# An antibody Fv against a Microbacterium cupin

The binder covered a patch of strands and adjoining loops on a cupin from Microbacterium, a surface mixing charged side chains with hydrophobic ones. Nothing was tested at the bench: all structures and effects on binding were predicted by a model.

Target sequence: MREYITTPGRGPRLHRHPYAETFVIHHGRALFTVGEEQVVGVGGQILVVPSLVTHRFEVLDGGTYEATHVHASDRFITEWLE

Starting Fv: VH: EVQLVESGGGLIQPGGSLRLSCAASGLTLRNHFMSWVRQAPGKGLEWVSVISPLGSTFYADSVKGRFTISRDNSKNTLYLQMNSLRAEDTAVYYCARGALNLDSWGQGTLVTVSS VL: DIQMTQSPSSLSASVGDRVTITCQASQDIRNYLNWYQQKPGKAPKLLIYDASNLQTGVPSRFSGSGSGTDFTFTISSLQPEDIATYYCQQDLGLPLTFGQGTRLEIK

A model of the two together, with the target as the first chain:
């Protein structure tokens, strides 16, 4: 799924999937929370969240976030923790 | 106009605790990344912490485990709880809007940690 | 952490002079570099973001350039009110890091 987010602070609340999710970041920056760790994702990076690892992200200030989010499943399956 | 006003600074002994406040007007804190930055007397700027709109937090290694950033959205106020204070924490503490480029700043509040 | 090194540490210049301050990053930070002005006894003020973009309300005599590891901040014609310390700051990632500052005085 291709994502375009211009508003700082936008992003999904904490959740996990019974499959891996890959974030192919084309442009911009976002703060990712993966498990207990935080990392800034930036355009040109690929971030992989393993199956059942809790995560969220929030688009940072300083420009449009553009990425492709790849779910390693033929269906979207989401467990919300928030 | 965005205004940020820090308070809660003062003189404290090593090992003590303080809570700083940052009252905001002209913006809704819930919708913004907010940072704390400090400046020791006569020294440069050191980033301390950030809180996201969803409540994610990040800390400089020098304060991790001792400082806690938080906010009360109903009071539109940002906080920094500082525990186990050390002499090297002596600084003017600023709150600022943003996580990356810090585009609005308060006037600062002085924290002095001394025996 | 990304280290930011400014040059010079201080300088004196006359009103009307062109002033140049440089900033080096310890790694490639693309254009993720901000410049701040801090007048004595005051909070820092954001002047320039993304290496070259002027913040709203900032006079056009201020400019920035560079990418990668080498960045330049310029005041085209120094004014008396520009007495301050200037800081560069990277925002490629967290933690944010600042240069040590450049103190600018009028002769």
């Amino acid at each position: 799924m291709r994502e375009y987010i211009t508003t700082p602070g936008r992003g999904p609340r904490l959740h996990r999937h019974p499959y891996a999710e890959t974030f192919v970041i084309h442009h911009g920056r976002a703060l990712f929370t993966v498990g207990e760790e935080q990392v800034v994702g930036v355009g040109g990076q690929i971030l992989v969240v393993p199956s059942l690892v809790t995560h969220r992200f929030e688009v940072l200030d300083g420009g449009t976030y553009e990425a492709t989010h790849v779910h390693a499943s033929d269906r979207f399956i989401t467990e919300w923790l928030e | 106009e965005v205004q940020l006003v820090e308070s809660g600074g003062g003189l404290i002994q090593p090992g003590g605790s303080l809570r700083l406040s940052c009252a905001a007007s002209g913006l809704t804190l819930r919708n913004h990344f907010m940072s704390w930055v400090r400046q020791a007397p006569g020294k440069g700027l050191e980033w301390v912490s950030v809180i996201s709109p969803l409540g994610s937090t990040f800390y400089a290694d020098s304060v991790k485990g001792r400082f806690t950033i938080s906010r009360d959205n109903s009071k539109n106020t940002l906080y920094l709880q500082m525990n186990s204070l050390r002499a090297e924490d002596t600084a003017v503490y600023y709150c600022a809007r943003g996580a990356l480029n810090l585009d609005s700043w308060g006037q600062g509040t002085l924290v002095t940690v001394s025996s | 952490d990304i280290q930011m090194t400014q040059s010079p540490s201080s300088l004196s210049a006359s009103v009307g002079d062109r002033v140049t301050i440089t900033c080096q990053a310890s790694q490639d930070i693309r254009n993720y570099l901000n410049w701040y002005q801090q007048k004595p006894g005051k909070a820092p003020k954001l002047l320039i973001y993304d290496a070259s973009n002027l913040q709203t309300g900032v006079p056009s005599r201020f400019s920035g350039s560079g990418s990668g590891t080498d960045f330049t901040f310029t005041i085209s014609s120094l004014q008396p009110e520009d007495i301050a310390t200037y800081y560069c700051q990277q925002d490629l990632g967290l933690p944010l890091t600042f240069g040590q500052g450049t103190r600018l005085e009028i002769k």

Numbering is sequential along each chain. Binder residues carry the label VH or VL, and unlabelled residues belong to the target. Each variant was built on and compared with the reference, the best design up to that point.

At the start, CDR-H2 hydrogen-bonded to Arg56 and Glu58, while CDR-H3 lay against Arg29, Leu60 and Asp61. The VL loops covered Val40 and Val42 and formed a salt bridge with Arg29.

## CDR-H3 and the Asp61 loop

The binder was changed by VH threonine 57 to tyrosine and VH asparagine 101 to phenylalanine, with no net effect on predicted binding. VH position 57 only grazed Gln38 with either side chain. VH Phe101 rested on Gly62, but VH Ala99 lost its backbone hydrogen bond to Asp61, so gain and loss may have cancelled.

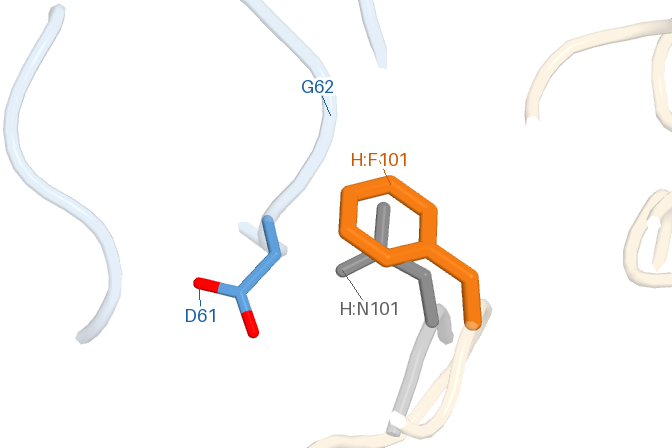
VH asparagine 101 to phenylalanine near Asp61 and Gly62, with the old side chain gray, the new one orange and target residues blue. Only one of the repeated predictions is pictured each time, with dashes for its possible hydrogen bonds; the text follows the consensus of the predictions, so the two can differ.

Put simply, VH leucine 100 to histidine with VL arginine 30 to asparagine made the modelled binder stick far less tightly. The complex could no longer be placed reliably. VH Leu100 had nestled against Arg29, Leu60 and Asp61, and VL Arg30 had hydrogen-bonded to the Gly43 backbone. A polar ring may have been a poor substitute for leucine, though either mutation could have contributed.

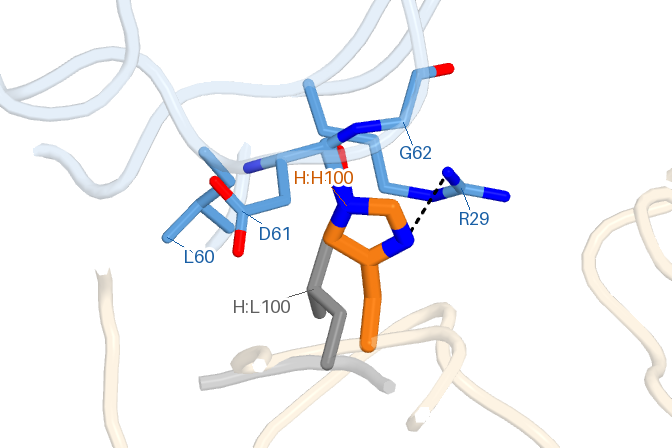
VH leucine 100 to histidine, with Arg29, Leu60, Asp61 and Gly62.

Predicted affinity following VH threonine 57 to asparagine and VH glycine 98 to serine turned out much lower, and the pose was uncertain. The original residues had only brushed Gln38 and Asp61, respectively, so contacts explained little. Glycine may have allowed a backbone shape that CDR-H3 needed.

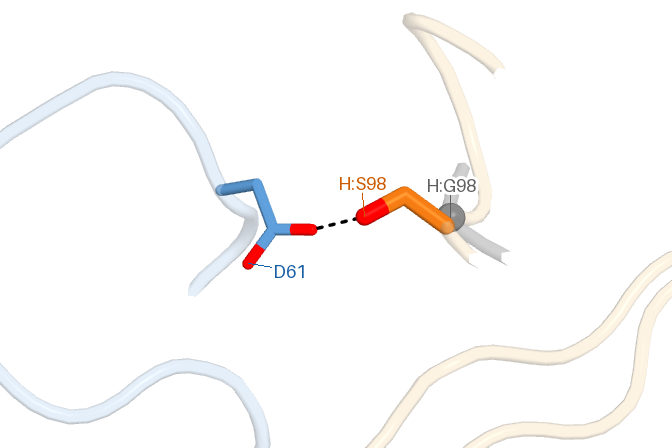
VH glycine 98 to serine beside Asp61.

## The heavy-chain loops around Glu58

For computed binding, VH proline 53 to isoleucine with VH leucine 54 to serine was beneficial. VH Ile53 extended the packing from Gly9 to Pro8 and made a backbone hydrogen bond to Glu58, plausibly through the amide hydrogen that proline lacks. VH Ser54 gave up the leucine's packing but bonded to Glu58 through both backbone and hydroxyl, suitable donors for a carboxylate. VH Phe58 also reached Leu31, while VH Ser56 lost its bonds to Thr33 and Glu58. Both mutations entered the reference.

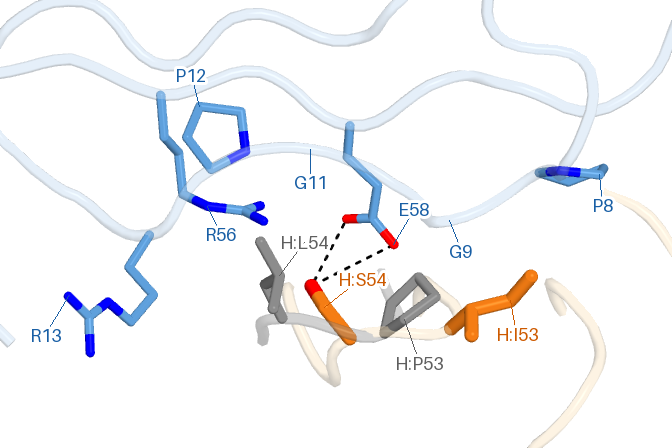
VH proline 53 to isoleucine and leucine 54 to serine, with Pro8, Gly9, Arg56 and Glu58.

The variant with VH phenylalanine 33 to tyrosine and VH serine 52 to threonine was predicted to associate far less readily than the reference. No dependable pose emerged. VH Phe33 had leaned on Glu58 and Leu60, and VH Ser52 had bonded to Glu58, so both mutations added bulk beside the same glutamate.

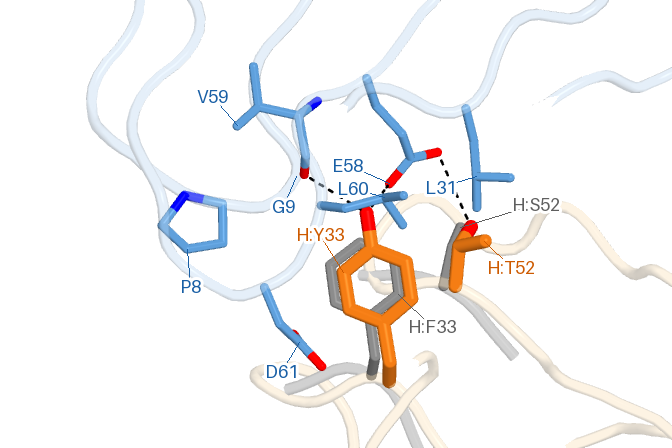
VH phenylalanine 33 to tyrosine and serine 52 to threonine, near Glu58 and Leu60.

What VH histidine 32 to tyrosine and VH phenylalanine 33 to tyrosine produced was much weaker predicted binding, again with an unresolved pose. VH His32 had made no lasting contact, so suspicion fell on the recurring VH Tyr33, although a change in CDR-H1 shape was also possible.

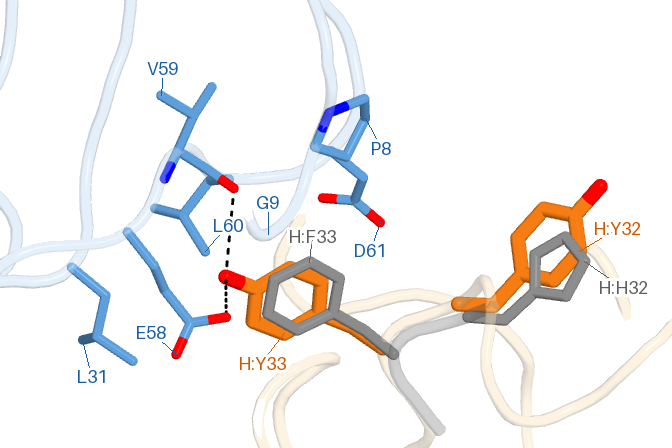
VH histidine 32 and phenylalanine 33, each to tyrosine, with Glu58, Val59 and Leu60.

VH phenylalanine 33 to tyrosine was next paired with VH asparagine 101 to glutamine, and modelled binding was impaired. VH Tyr33 hydrogen-bonded to Glu58 and the Val59 backbone and lay against Leu60 and Asp61. VH Gln101 skimmed Arg29, and VH Ala99 regained a backbone bond to Asp61. These added contacts did not account for the decline.

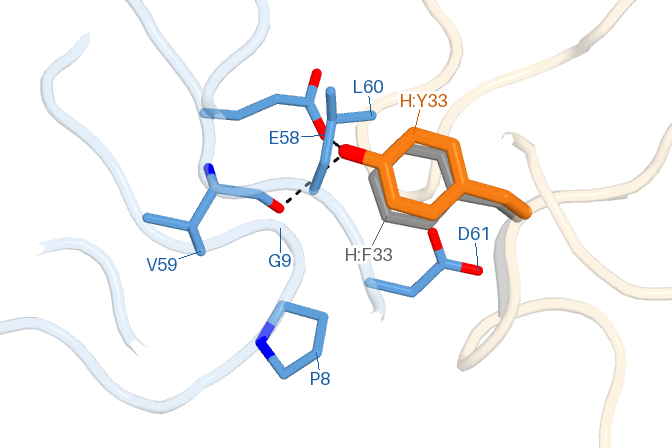
VH phenylalanine 33 to tyrosine, with Glu58, Val59, Leu60 and Asp61.

VH phenylalanine 33 to tyrosine with VL glutamine 55 to histidine made the binder hold less tightly in the model. VL position 55 stayed off the target. VH Tyr33 again bonded to Glu58 and Val59, while VH Ile53 lost its backbone bond to Glu58. Every variant with this tyrosine had fared worse, suggesting that its hydroxyl cost more to accommodate than its bonds repaid.

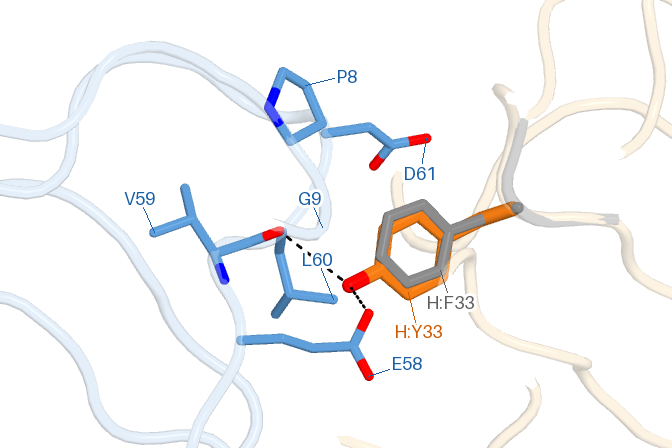
VH phenylalanine 33 to tyrosine among Pro8, Gly9, Glu58 and Val59.

## Around Arg29 and Val42

Computed affinity after VH leucine 100 to asparagine and VL arginine 30 to asparagine was far lower, with no trustworthy placement of the binder. A short amide would probably have covered Leu60 and the aliphatic stem of Arg29 poorly compared with leucine. However, the VL side chain that bonded to Gly43 had also been replaced.

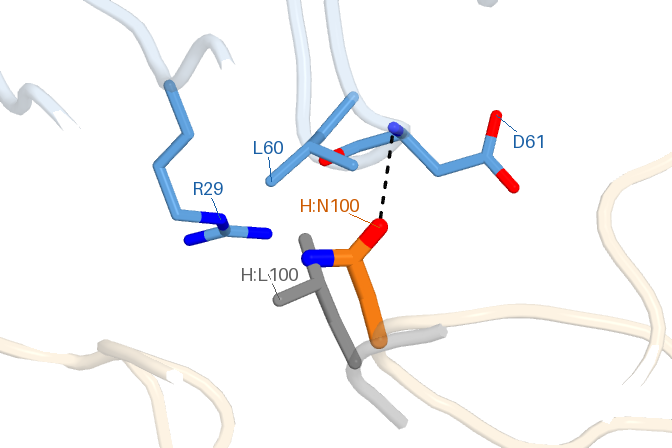
VH leucine 100 to asparagine, with Arg29, Leu60 and Asp61.

For predicted binding, VL arginine 30 to asparagine with VL aspartate 50 to serine was inconsequential. The hydrogen bond to Gly43 disappeared, as did a faint contact between VL Asp50 and Arg29. VL Arg30 therefore looked dispensable, which pointed to VH Leu100 as the likelier issue in the variants that replaced both.

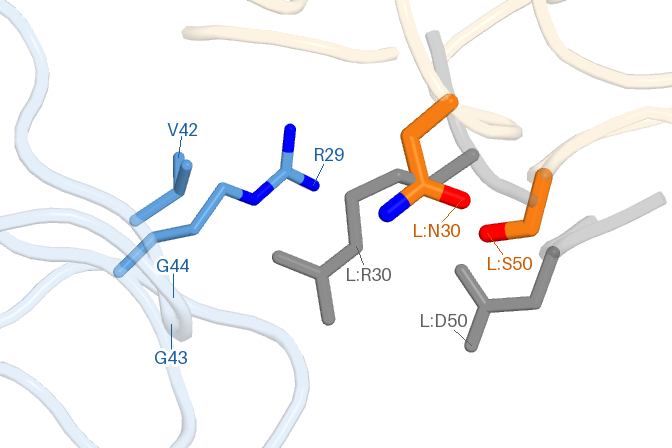
VL arginine 30 to asparagine and aspartate 50 to serine, with Arg29, Val42 and Gly43.

With VH glycine 98 to methionine and VH leucine 100 to proline, the binder was expected to associate much less readily. The model found no convincing pose. Besides removing the leucine from Arg29 and Leu60, the pair replaced the most flexible residue and introduced the most constrained, which could have reshaped CDR-H3.

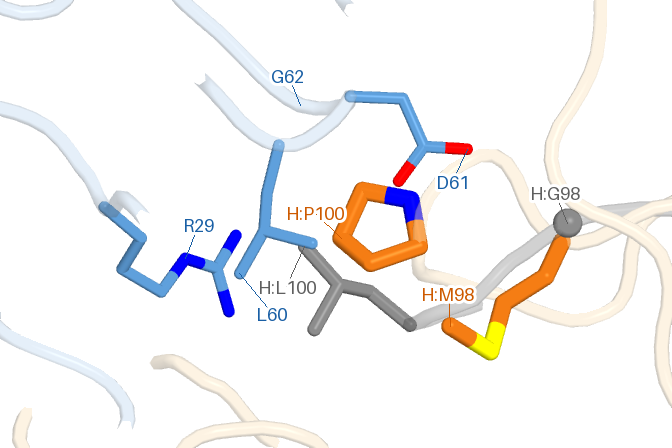
VH glycine 98 to methionine and leucine 100 to proline, overlaid on the reference pose near Arg29, Leu60 and Asp61.

VH serine 56 to glutamine with VL tyrosine 32 to leucine left computed binding about the same. The longer VH Gln56 lay against Arg56 and bonded to Glu58. VL Leu32 kept Val42 but let go of Arg29, which also lost its packing with VH Leu100 and its backbone bond from VL Asp91. A new salt bridge from VL Asp50 to Arg29 may have helped balance the exchange.

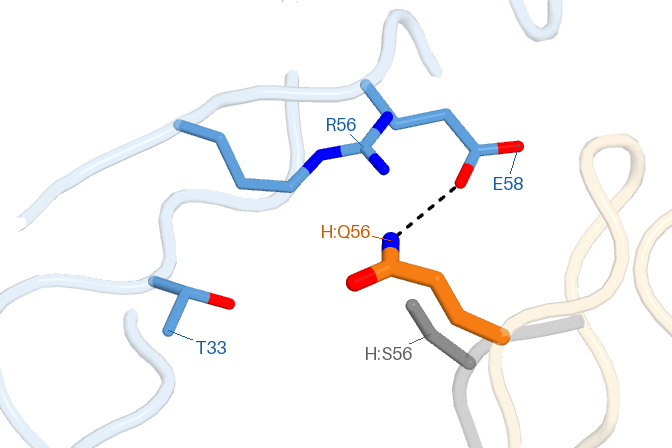
VH serine 56 to glutamine, with Thr33, Arg56 and Glu58.

## The strands and loops beneath VH

The binder was changed by VH serine 52 to threonine and VH asparagine 101 to glutamine, and predicted binding was enhanced. VH Thr52 kept the hydrogen bond to Glu58 and added packing there, presumably through its methyl group. VH Gln101 lightly touched Arg29, Asp61 and Gly62. VH Ala99 recovered its bond to Asp61, and VH Phe33 reached Pro8 and Asp61. Both mutations were kept; each had earlier accompanied VH Tyr33, which strengthened the case against that tyrosine.

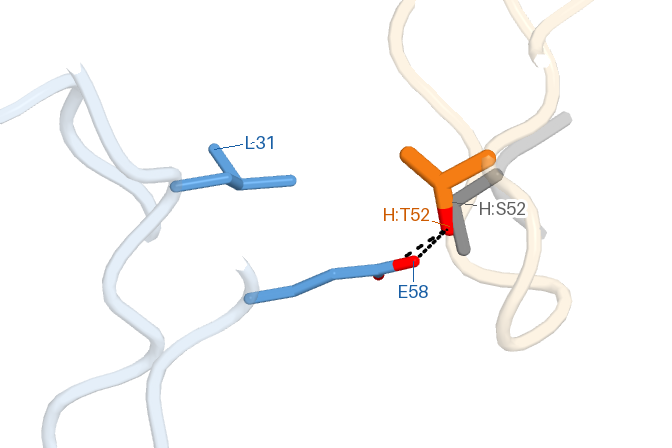
VH serine 52 to threonine, with Leu31 and Glu58.

VH phenylalanine 58 to tyrosine with VL tyrosine 32 to glycine made the modelled binder stick less tightly. VH Tyr58 stayed on Leu31 and Gln38 and added a bond to Thr33. VL Gly32 left Arg29 and Val42 altogether, and VH Phe33 slipped off Pro8 and Asp61. Since leucine had been tolerated at VL position 32, the lost cover on Val42 was a plausible cause.

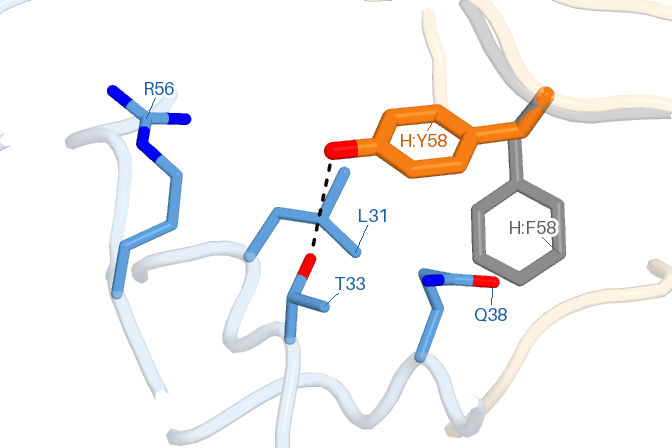
VH phenylalanine 58 to tyrosine, the old binder overlaid on the new pose, with Leu31, Thr33 and Gln38.

Predicted affinity following VH phenylalanine 33 to leucine and VL proline 95 to histidine turned out far higher. VH Leu33 retained only the Asp61 contact, dropping Pro8 and Leu60, and VL position 95 had no stable contact before or after. Elsewhere, VH Ser56 bonded to Gln38, VH Gln101 settled on Gly62 and VL Arg30 on Gly43. Contacts hardly explained so large a gain. The smaller side chain may have let the Fv seat better, or CDR-L3 may have relaxed without proline. Both mutations joined the reference.

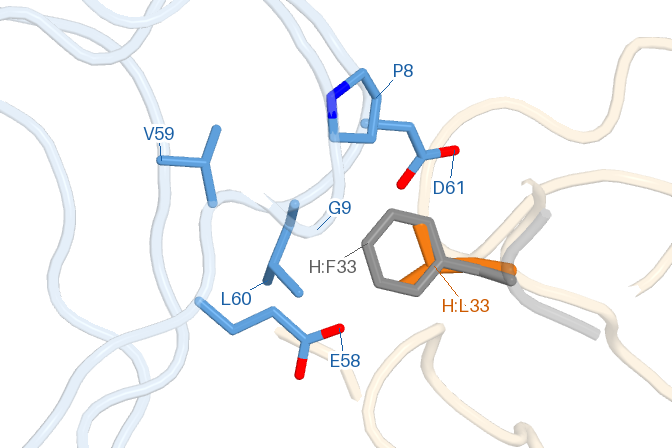
VH phenylalanine 33 to leucine, with Pro8, Leu60 and Asp61.

## CDR-L3 and the Leu60 patch

For modelled binding, VL leucine 92 to methionine with VL leucine 94 to aspartate was very harmful, leaving the pose in doubt. VL Leu92 had covered Val42, and VL Leu94 had covered Val40 and Leu60. Burying a carboxylate against such hydrophobic side chains is costly, making the aspartate the likelier cause.

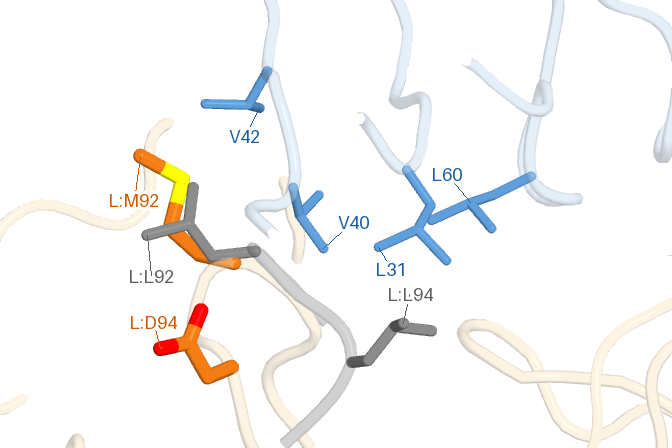
VL leucine 92 to methionine and leucine 94 to aspartate, overlaid on the reference pose near Val40, Val42 and Leu60.

The variant with VH alanine 99 to methionine and VL leucine 92 to tyrosine was predicted to associate less readily. VH Met99 kept the backbone bond to Asp61 and reached Leu60, but VL Leu94 lost Leu60 and VH Gln101 lost Gly62. VL Tyr92 merely grazed Val42 and Gln45. The larger side chains seemed to displace existing packing.

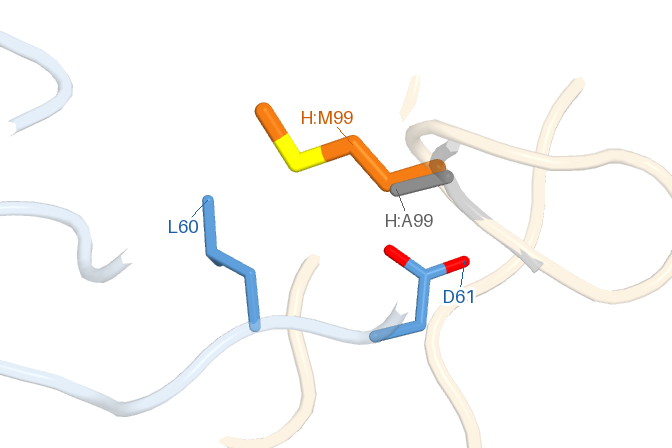
VH alanine 99 to methionine, with Leu60 and Asp61.

## The interface as a whole

The best design carried VH Leu33, Thr52, Ile53, Ser54 and Gln101, plus VL His95. It was predicted to bind far better than the starting Fv, with a confidently modelled interface.

Final Fv: VH: EVQLVESGGGLIQPGGSLRLSCAASGLTLRNHLMSWVRQAPGKGLEWVSVITISGSTFYADSVKGRFTISRDNSKNTLYLQMNSLRAEDTAVYYCARGALQLDSWGQGTLVTVSS VL: DIQMTQSPSSLSASVGDRVTITCQASQDIRNYLNWYQQKPGKAPKLLIYDASNLQTGVPSRFSGSGSGTDFTFTISSLQPEDIATYYCQQDLGLHLTFGQGTRLEIK

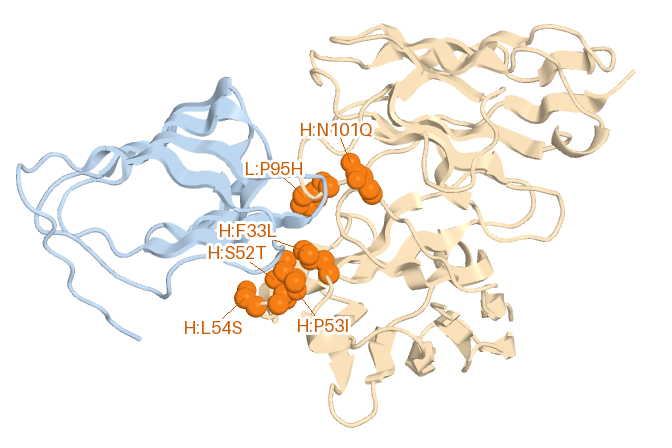
The final complex, with the target pale blue, the binder pale orange and mutated side chains as orange spheres.

Mutations always came in pairs, so individual preferences remained inferences. At Glu58, the predictions favored small hydroxyl side chains at VH positions 52 and 54, with isoleucine at VH 53 offering a backbone donor and covering Pro8 and Gly9. At Asp61, they favored backbone bonds from a CDR-H3 that retained VH Gly98, Ala99 and Leu100, flanked by VH Leu33 and Gln101.

The hydrophobic strands suited nonpolar partners: VH Phe58 on Leu31, VH Leu100 and VL Leu94 around Leu60 and Val40, and VL Leu92 plus a sizeable side chain at VL 32 on Val42. VL Asp91 supplied the counter-charge to Arg29.

The predictions argued against tyrosine at VH 33, polar residues or proline at VH 100, any side chain tried at VH 98, glycine at VL 32 and a negative charge at VL 94.